The starting design is a 114-residue nanobody set against the chi subunit of DNA polymerase III from Liberibacter, on a patch made mostly of loops and helices. All structures and binding effects described here are computed predictions, not measurements.

Target sequence: MTDFLFCRFKHNWQNDFLILLESEYQNGLRISIQCGSERIRDALNERLWTWKRDSFMPHGIDVGEEEALASFQPILLTVSSNNANASMVRFFVDQASMHIGDMDHYKKIIFIINTDDQESLKWGRANWKNLKSNGYTLTFL

Starting binder sequence: QVQLQESGGGLVQAGGSLRLSCAASGSDFRFAWMGWYRQAPGKQREFVAISFGGRINYAGSVKGRFTISRDNAKNTVYLQMNSLEPEDTAVYYCNVWDRRGQYWGQGTQVTVSA

Predicted complex (target, then binder):
């Protein structure tokens, strides 16, 4: 059964997100990160290369020259609803639209809410209501 | 099933060099993230170096002293370790990510004496 988690972060939401991402990565399952915009996808992609001096999380994107390599990435950043790396853990960041064809495929789905952003809060509440009305069990962190 | 066999560990004096090898089977080497991690007694396993295609990254603590390389024909990844220091003492593990998941070798001991 898929676990649905809603995480609230302030100011340095990307820092807190990356710490959580590293924790999930240590579990050894493939991860995808659905971003609401190409700008955030590209920013996180670059930041993952340099965010920690003595740690590295292998990752990639699913467009351009890297598209053919998407299925090999332990962590895949995307703006699409596709699951090109067959991930078991999926993050939704930057108000990405939830469009999940098979939610039972994922072990865990995590929504990242920026509490300093009213549109992010609205997005989080809308997704919570939608999932709850469909009978899913949700955890608020 | 991916199987990984490390070799090349041993005892070396500070300032010395070692070359580690990791032979992989059951994976398409060209399409795998392959790398090295290490674990000293009582510490968490830490990143050392990794490669995917032409992309390479090193931990800051080893940058400039260690070099990762690959031989796709032999399905083997190497770690050349130069200017070794006592804090490099650890069990070194080969690591591979392929389409099916993450795999680890059994480890090879590196001991650097003062």
């Amino acid at each position: 059964m898929t676990d649905f988690l809603f995480c609230r972060f302030k100011h340095n939401w990307q820092n807190d997100f990356l710490i959580l991402l590293e924790s999930e990565y240590q579990n050894g399952l493939r991860i995808s990160i659905q971003c609401g915009s190409e700008r955030i996808r590209d920013a996180l992609n670059e930041r993952l290369w340099t965010w920690k001096r003595d740690s590295f999380m292998p990752h990639g994107i699913d467009v351009g020259e890297e598209e053919a390599l998407a299925s090999f990435q332990p962590i895949l950043l995307t703006v699409s609803s596709n699951n090109a790396n067959a991930s078991m853990v999926r993050f939704f960041v930057d108000q990405a639209s939830m469009h999940i064809g098979d939610m039972d495929h994922y072990k865990k789905i995590i929504f990242i809410i920026n509490t300093d952003d009213q549109e992010s809060l609205k997005w989080g509440r809308a997704n919570w209501k939608n999932l709850k009305s469909n009978g899913y069990t949700l955890t608020f962190l | 099933q991916v199987q990984l066999q490390e070799s090349g560990g041993g005892l070396v004096q500070a300032g010395g060099s070692l070359r580690l090898s990791c032979a992989a089977s059951g994976s398409d080497f060209r399409f795998a993230w392959m790398g090295w991690y290490r674990q000293a007694p009582g510490k968490q396993r830490e990143f050392v170096a990794i490669s995917f295609g032409g992309r390479i990254n090193y931990a800051g603590s080893v940058k400039g002293r260690f070099t990762i390389s690959r031989d796709n024909a032999k399905n083997t990844v190497y770690l050349q370790m130069n200017s070794l220091e006592p804090e490099d003492t650890a069990v070194y593990y080969c690591n591979v990510w392929d389409r099916r998941g993450q795999y680890w070798g059994q480890g090879t001991q590196v001991t650097v004496s003062a």

Numbering is sequential along each chain, not by an antibody scheme. Binder W33, F47, I50 and N57 gather around target F56, while binder F31 and F52 cover target L69 and F72. Binder R55 pairs with target E66, and binder residues 59 to 61 meet target D54. In CDR3, W97 lies against target Y25, G28, L29 and P74.

The first mutant swaps Q to R at position 102, in CDR3, where the glutamine only grazes target Y25 and G28. This swap is predicted to leave binding essentially as is. The arginine rests against Y25 and hydrogen-bonds to it, but a bond at the rim may gain little over one to water. The starting design remains the baseline, the best design so far and the parent of the next mutant.

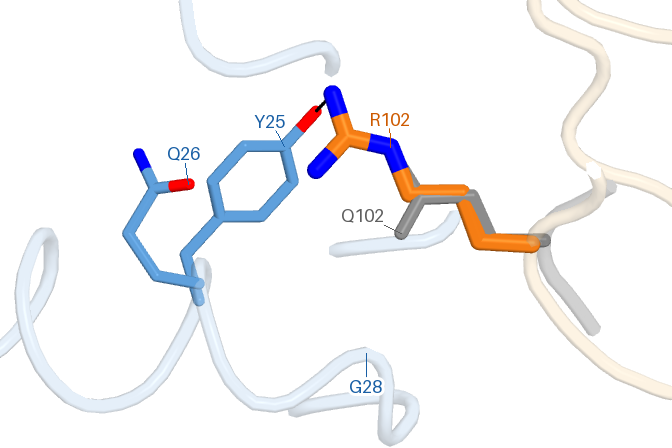
Q to R at position 102 beside target Y25, Q26 and G28, with the old side chain gray, the new one orange and target residues blue. Each close-up shows one of several predicted models, with close polar atoms joined by dashes; the text counts only contacts that most of the models share.

The next mutant combines F to V at position 31, I to T at 50 and D to P at 98. F31 contacts target L69 and F72, I50 contacts target F56, and the D98 backbone hydrogen-bonds to target R30. In this variant, the modelled interaction is greatly weakened. No reliable placement emerges. Lost hydrophobic surface or a proline-constrained CDR3 could be responsible.

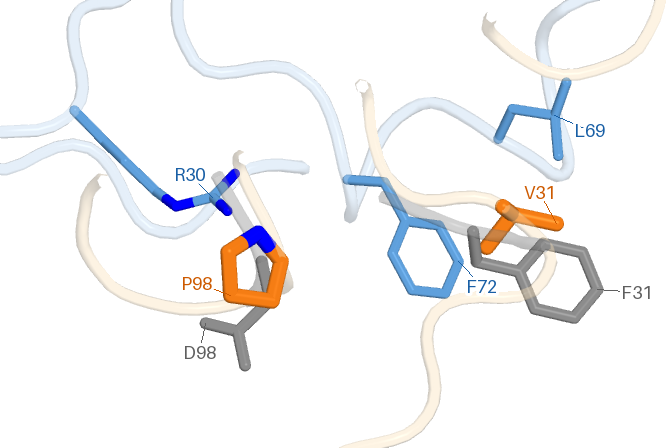
F to V at position 31 and D to P at 98, with target R30, L69 and F72.

W to Y at position 33 replaces a CDR1 ring that touches target F56, P58 and P74 and hydrogen-bonds to Q73. Against the baseline, it is predicted to make a far poorer binder. The pose becomes uncertain, suggesting that the smaller phenol cannot both fill the indole's space and reach its polar partner.

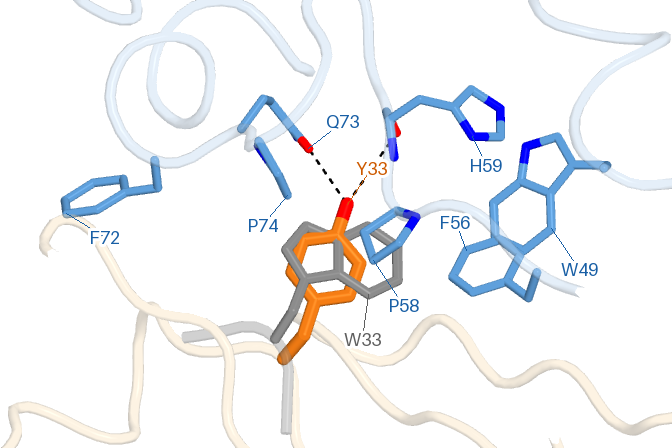
W to Y at position 33, among target residues including F56, P58, Q73 and P74.

F to R at position 52, W to M at 97 and R to Y at 100 come together. F52 meets target L69, F72 and Q73, W97 hydrogen-bonds to target Y25 within its broad contact, and R100 brushes target R30. With these swaps, the binder is expected to grip far worse. It has no dependable pose, plausibly because two interface rings disappear at once.

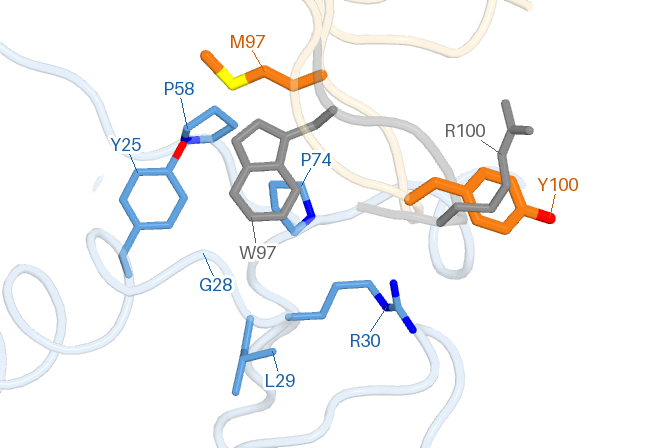
W to M at position 97 and R to Y at 100, with target Y25, G28, L29, R30, P58 and P74.

Within CDR2, F to Y at position 52 joins I to F at 56 and A to H at 59. The old residues respectively cover target L69, F72 and Q73, skim W49, and touch D54. The computed outcome for target engagement is a large loss. Binder Y52 hydrogen-bonds to target Q73 but leaves F72, binder H59 bonds to target D54, and the new phenylalanine hardly reaches target W49. Among other shifts, binder W33 loses target P74, and binder R55 trades target E66 for target E46. The added bulk may displace the interface at a cost the new bonds cannot repay.

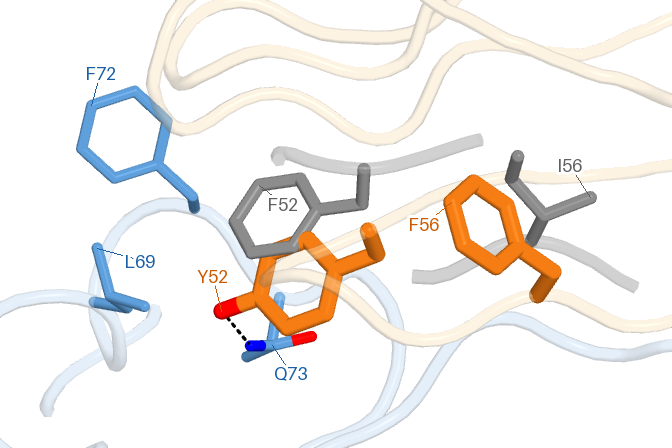
F to Y at position 52 and I to F at 56, with target L69, F72 and Q73.

R to G at position 55 alters the CDR2 residue that leans on target W49 and forms a salt bridge with E66. This swap weakens predicted binding. Glycine keeps no consistent contact, so the missing charge pair and packing are the likely cause.

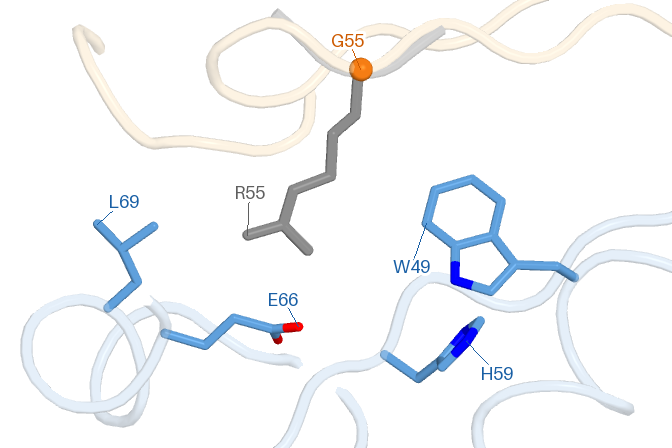
R to G at position 55, with target W49, H59, E66 and L69.

F to R at position 52 now appears alone, replacing the ring against target L69, F72 and Q73. In this mutant, the computed interaction is weakened. The arginine forms a salt bridge with target E66 and a hydrogen bond to Q73, and binder I50 reaches target P58. These gains apparently fail to offset the lost nonpolar cover. The drop is smaller than in the earlier triple mutant containing this swap, implicating its companions too.

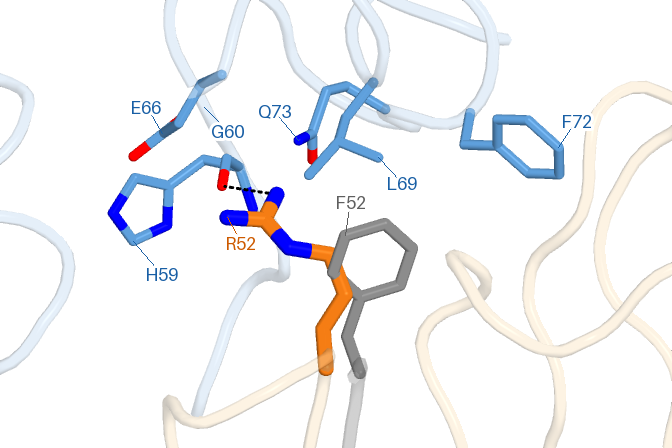
F to R at position 52, near target residues including E66, L69, F72 and Q73.

R to L at position 99 changes a CDR3 residue that hydrogen-bonds to target S71, touches F72 and holds R30 through its backbone. Against the baseline, the prediction is a roughly unchanged binder. Leucine keeps the backbone bond and lies against S71 and F72, while binder Y37 and F47 gain bonds to the target backbone. These contacts may compensate for the lost side-chain bond. The swap is not retained.

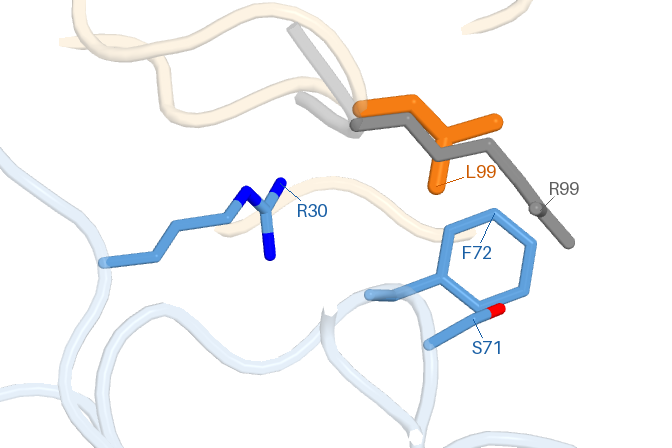
R to L at position 99, with target R30, S71 and F72.

A to W at position 59 replaces the methyl group beside target D54. With it, the modelled binder grips far worse. No trustworthy pose remains, probably because an indole needs more room than this target loop allows.

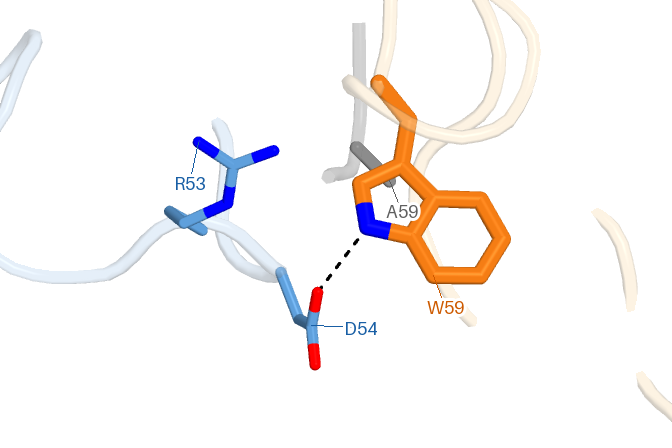
A to W at position 59, with target R53 and D54.

Another mutant carries I to S at position 50, I to T at 56 and R to K at 99. The old side chains respectively contact target F56, graze W49, and meet S71 and F72. The predicted outcome is a large loss of engagement. The new contacts cannot be assigned, although a small polar serine would plausibly be a poor partner for target F56.

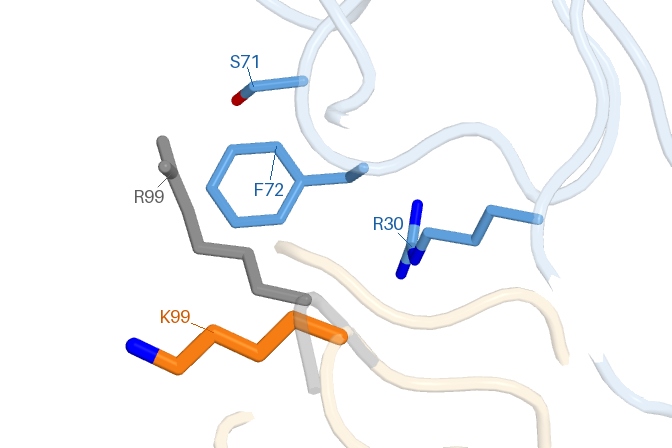
R to K at position 99, with target R30, S71 and F72.

I to D at position 50, R to K at 55 and R to I at 99 change the respective partners of target F56, of W49 and E66, and of R30, S71 and F72. Together they sharply weaken predicted binding, and the binder's placement is unresolved. Burying a carboxylate against target F56 is a likely penalty, though this mutant does not isolate it.

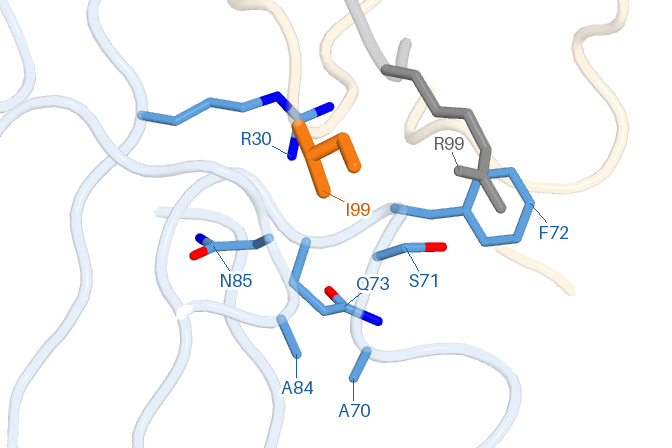
R to I at position 99, overlaid on the baseline pose, near target residues including R30, S71 and F72.

F to N at position 31 exchanges the CDR1 ring on target L69 and F72 for a small amide. In this variant, the predicted interaction is strengthened. N31 touches only F72, and binder R99 adds close contact with target S71. The contacts do not clearly explain the gain, though a smaller residue might let its neighbours settle. This mutant becomes the baseline.

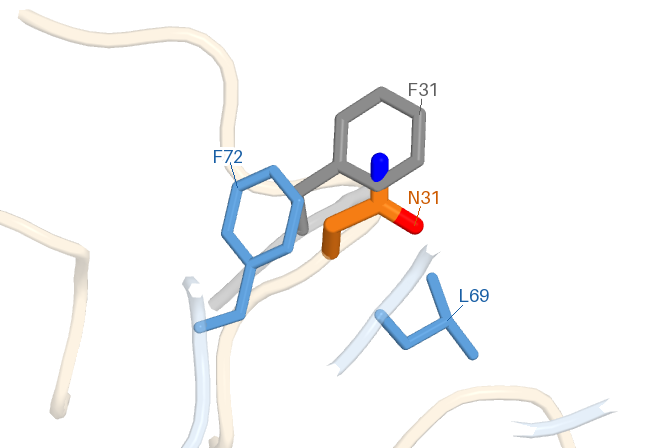
F to N at position 31, with target L69 and F72.

N to T at position 31 then replaces that amide beside target F72. Against the new baseline, it is predicted to give a poorer binder. Threonine still touches F72, but binder R99 loses its added contact with target S71. Small size alone therefore seems insufficient, and asparagine's shape or backbone preferences may matter.

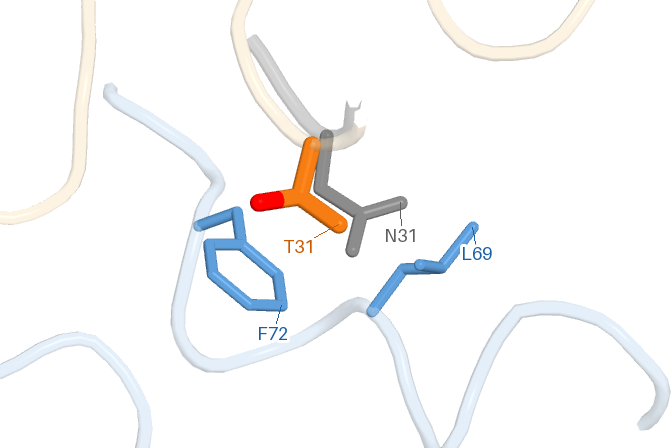
N to T at position 31, with target L69 and F72.

N to Y at position 31 comes with W to L at 33 and R to H at 55. N31 touches target F72, W33 spans target W49, F56, P58, Q73 and P74, and R55 engages target W49 and E66. With these swaps, the binder is expected to grip far worse. No clear pose results, in keeping with the earlier sensitivity of all three positions, though their shares cannot be separated.

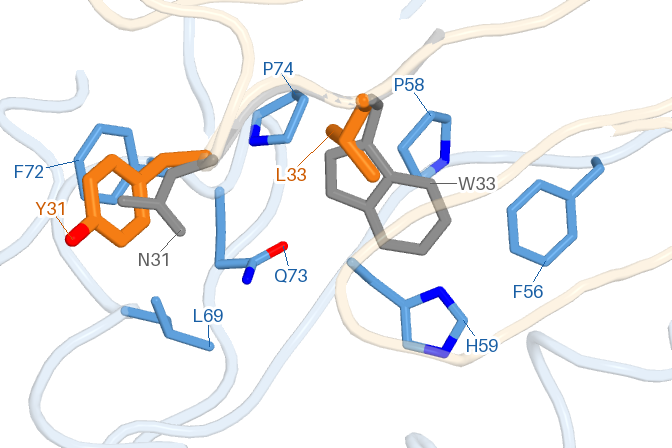
W to L at position 33 and N to Y at 31, overlaid on the baseline pose, near target residues including F56, P58, L69 and F72.

F to L at position 52, A to S at 59 and R to Q at 99 follow. F52 covers target L69, F72 and Q73, A59 abuts target D54, and R99 meets target S71 and F72. The computed outcome for engagement is an improvement. L52 keeps only L69, S59 hydrogen-bonds to D54, and Q99 preserves the arginine's contacts, including the S71 bond. Binder I50 and R55 add packing against target P58 and E66, respectively. Target D54 loses one bond to binder S61 but no longer sits near the like charge of binder E46. A better environment for D54 may contribute, although no swap can be credited alone. All three enter the baseline.

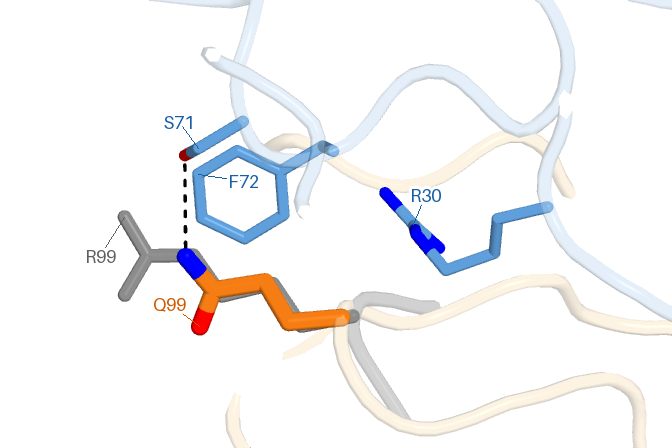
R to Q at position 99, with target R30, S71 and F72.

N to V at position 57 alters the CDR2 residue lying against target W49 and F56. This swap greatly weakens predicted binding and leaves the pose undetermined. Valine's nonpolar side chain, branched next to the backbone, may fit these rings less well than a flat polar group.

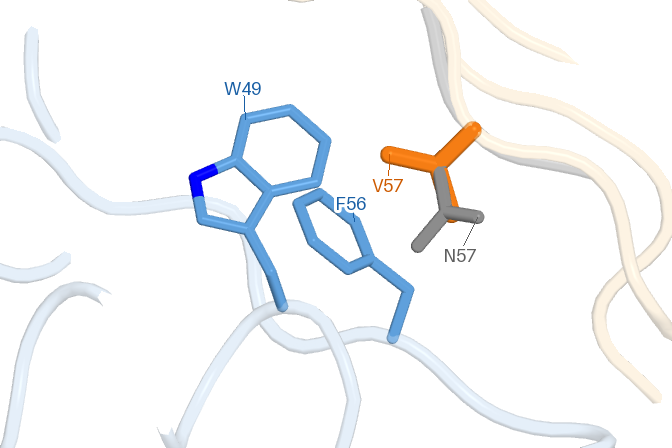
N to V at position 57, overlaid on the baseline pose, with target W49 and F56.

L to I at position 52, I to L at 56 and S to P at 59 affect a contact with target L69, a glancing touch on W49 and the hydrogen bond to D54. In this mutant, the modelled interaction is much weakened, with no reliable placement. Proline removes the hydroxyl and may distort the backbone facing D54, but the altered branching at 52 or 56 could also matter.

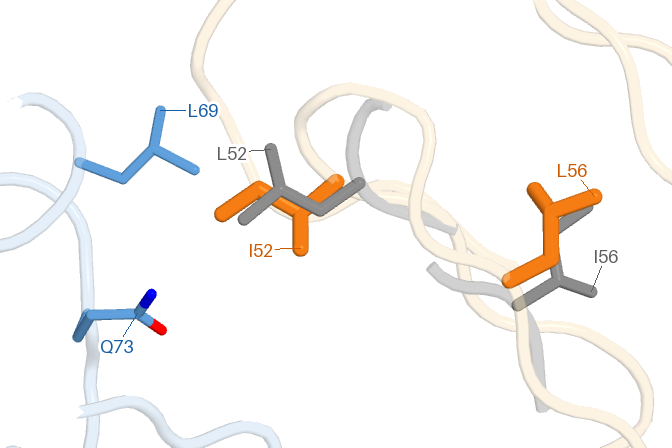
L to I at position 52 and I to L at 56, with target L69 and Q73.

L to F at position 52 accompanies N to H at 57 and R to Y at 100. The old residues respectively contact target L69, lie against W49 and F56, and brush R30. The result is predicted to bind about as well as the baseline, which is kept. F52 regains target F72 and Q73, H57 retains both aromatic partners, and Y100 stays peripheral. Binder N31, W33 and I50 lose target L69, W49 and P58, respectively, perhaps cancelling the gains. The tolerance of Y100 here suggests that losing W97 contributed to the earlier large drop.

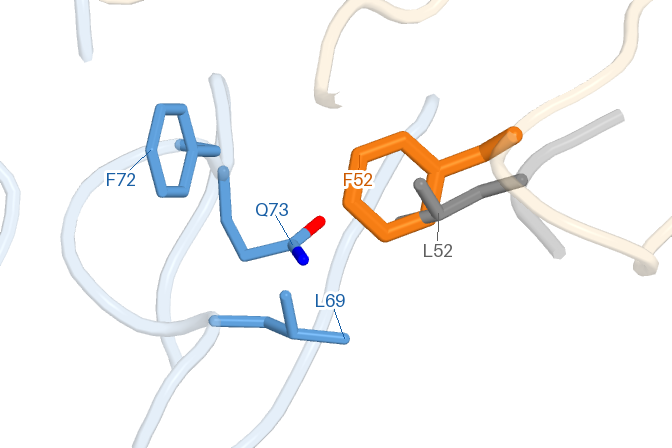
L to F at position 52, with target L69, F72 and Q73.

The best design overall carries F to N at position 31, F to L at 52, A to S at 59 and R to Q at 99. It is predicted to bind far better than the start, with a confidently modelled interface.

Final binder sequence: QVQLQESGGGLVQAGGSLRLSCAASGSDFRNAWMGWYRQAPGKQREFVAISLGGRINYSGSVKGRFTISRDNAKNTVYLQMNSLEPEDTAVYYCNVWDQRGQYWGQGTQVTVSA

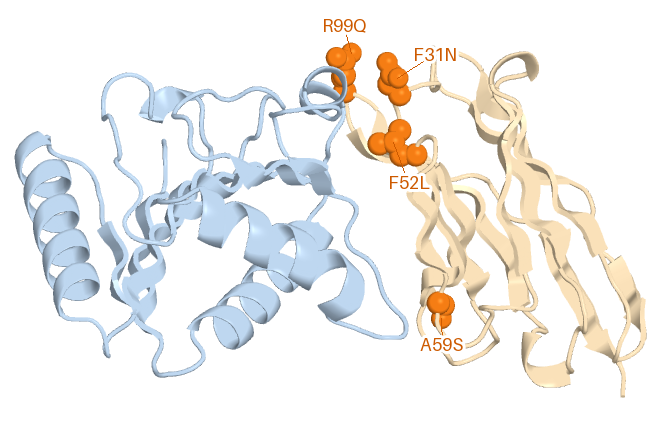
The final complex, with the target pale blue, the binder pale orange and side chains that differ from the start as orange spheres.

For this target, the predictions favor a hydrophobic centre, with binder W33, F47 and I50 around target F56 and binder W97 against target Y25 and P74. Of these, only W33 is supported by a single swap; the evidence for I50 and W97 comes from combinations, and F47 is untested. Nearby, they favor binder R55 for target W49 and E66, a flat polar residue at 57, and leucine or phenylalanine at 52 against target L69. Asparagine is preferred at binder position 31, and small serine or alanine at 59 beside target D54. Position 99 accommodates arginine, leucine or glutamine. The predictions argue against bulk at 59, valine at 57, arginine at 52, glycine at 55, a smaller residue at 33 and, less certainly, polar residues at 50. They also discourage giving up central packing for extra polar bonds.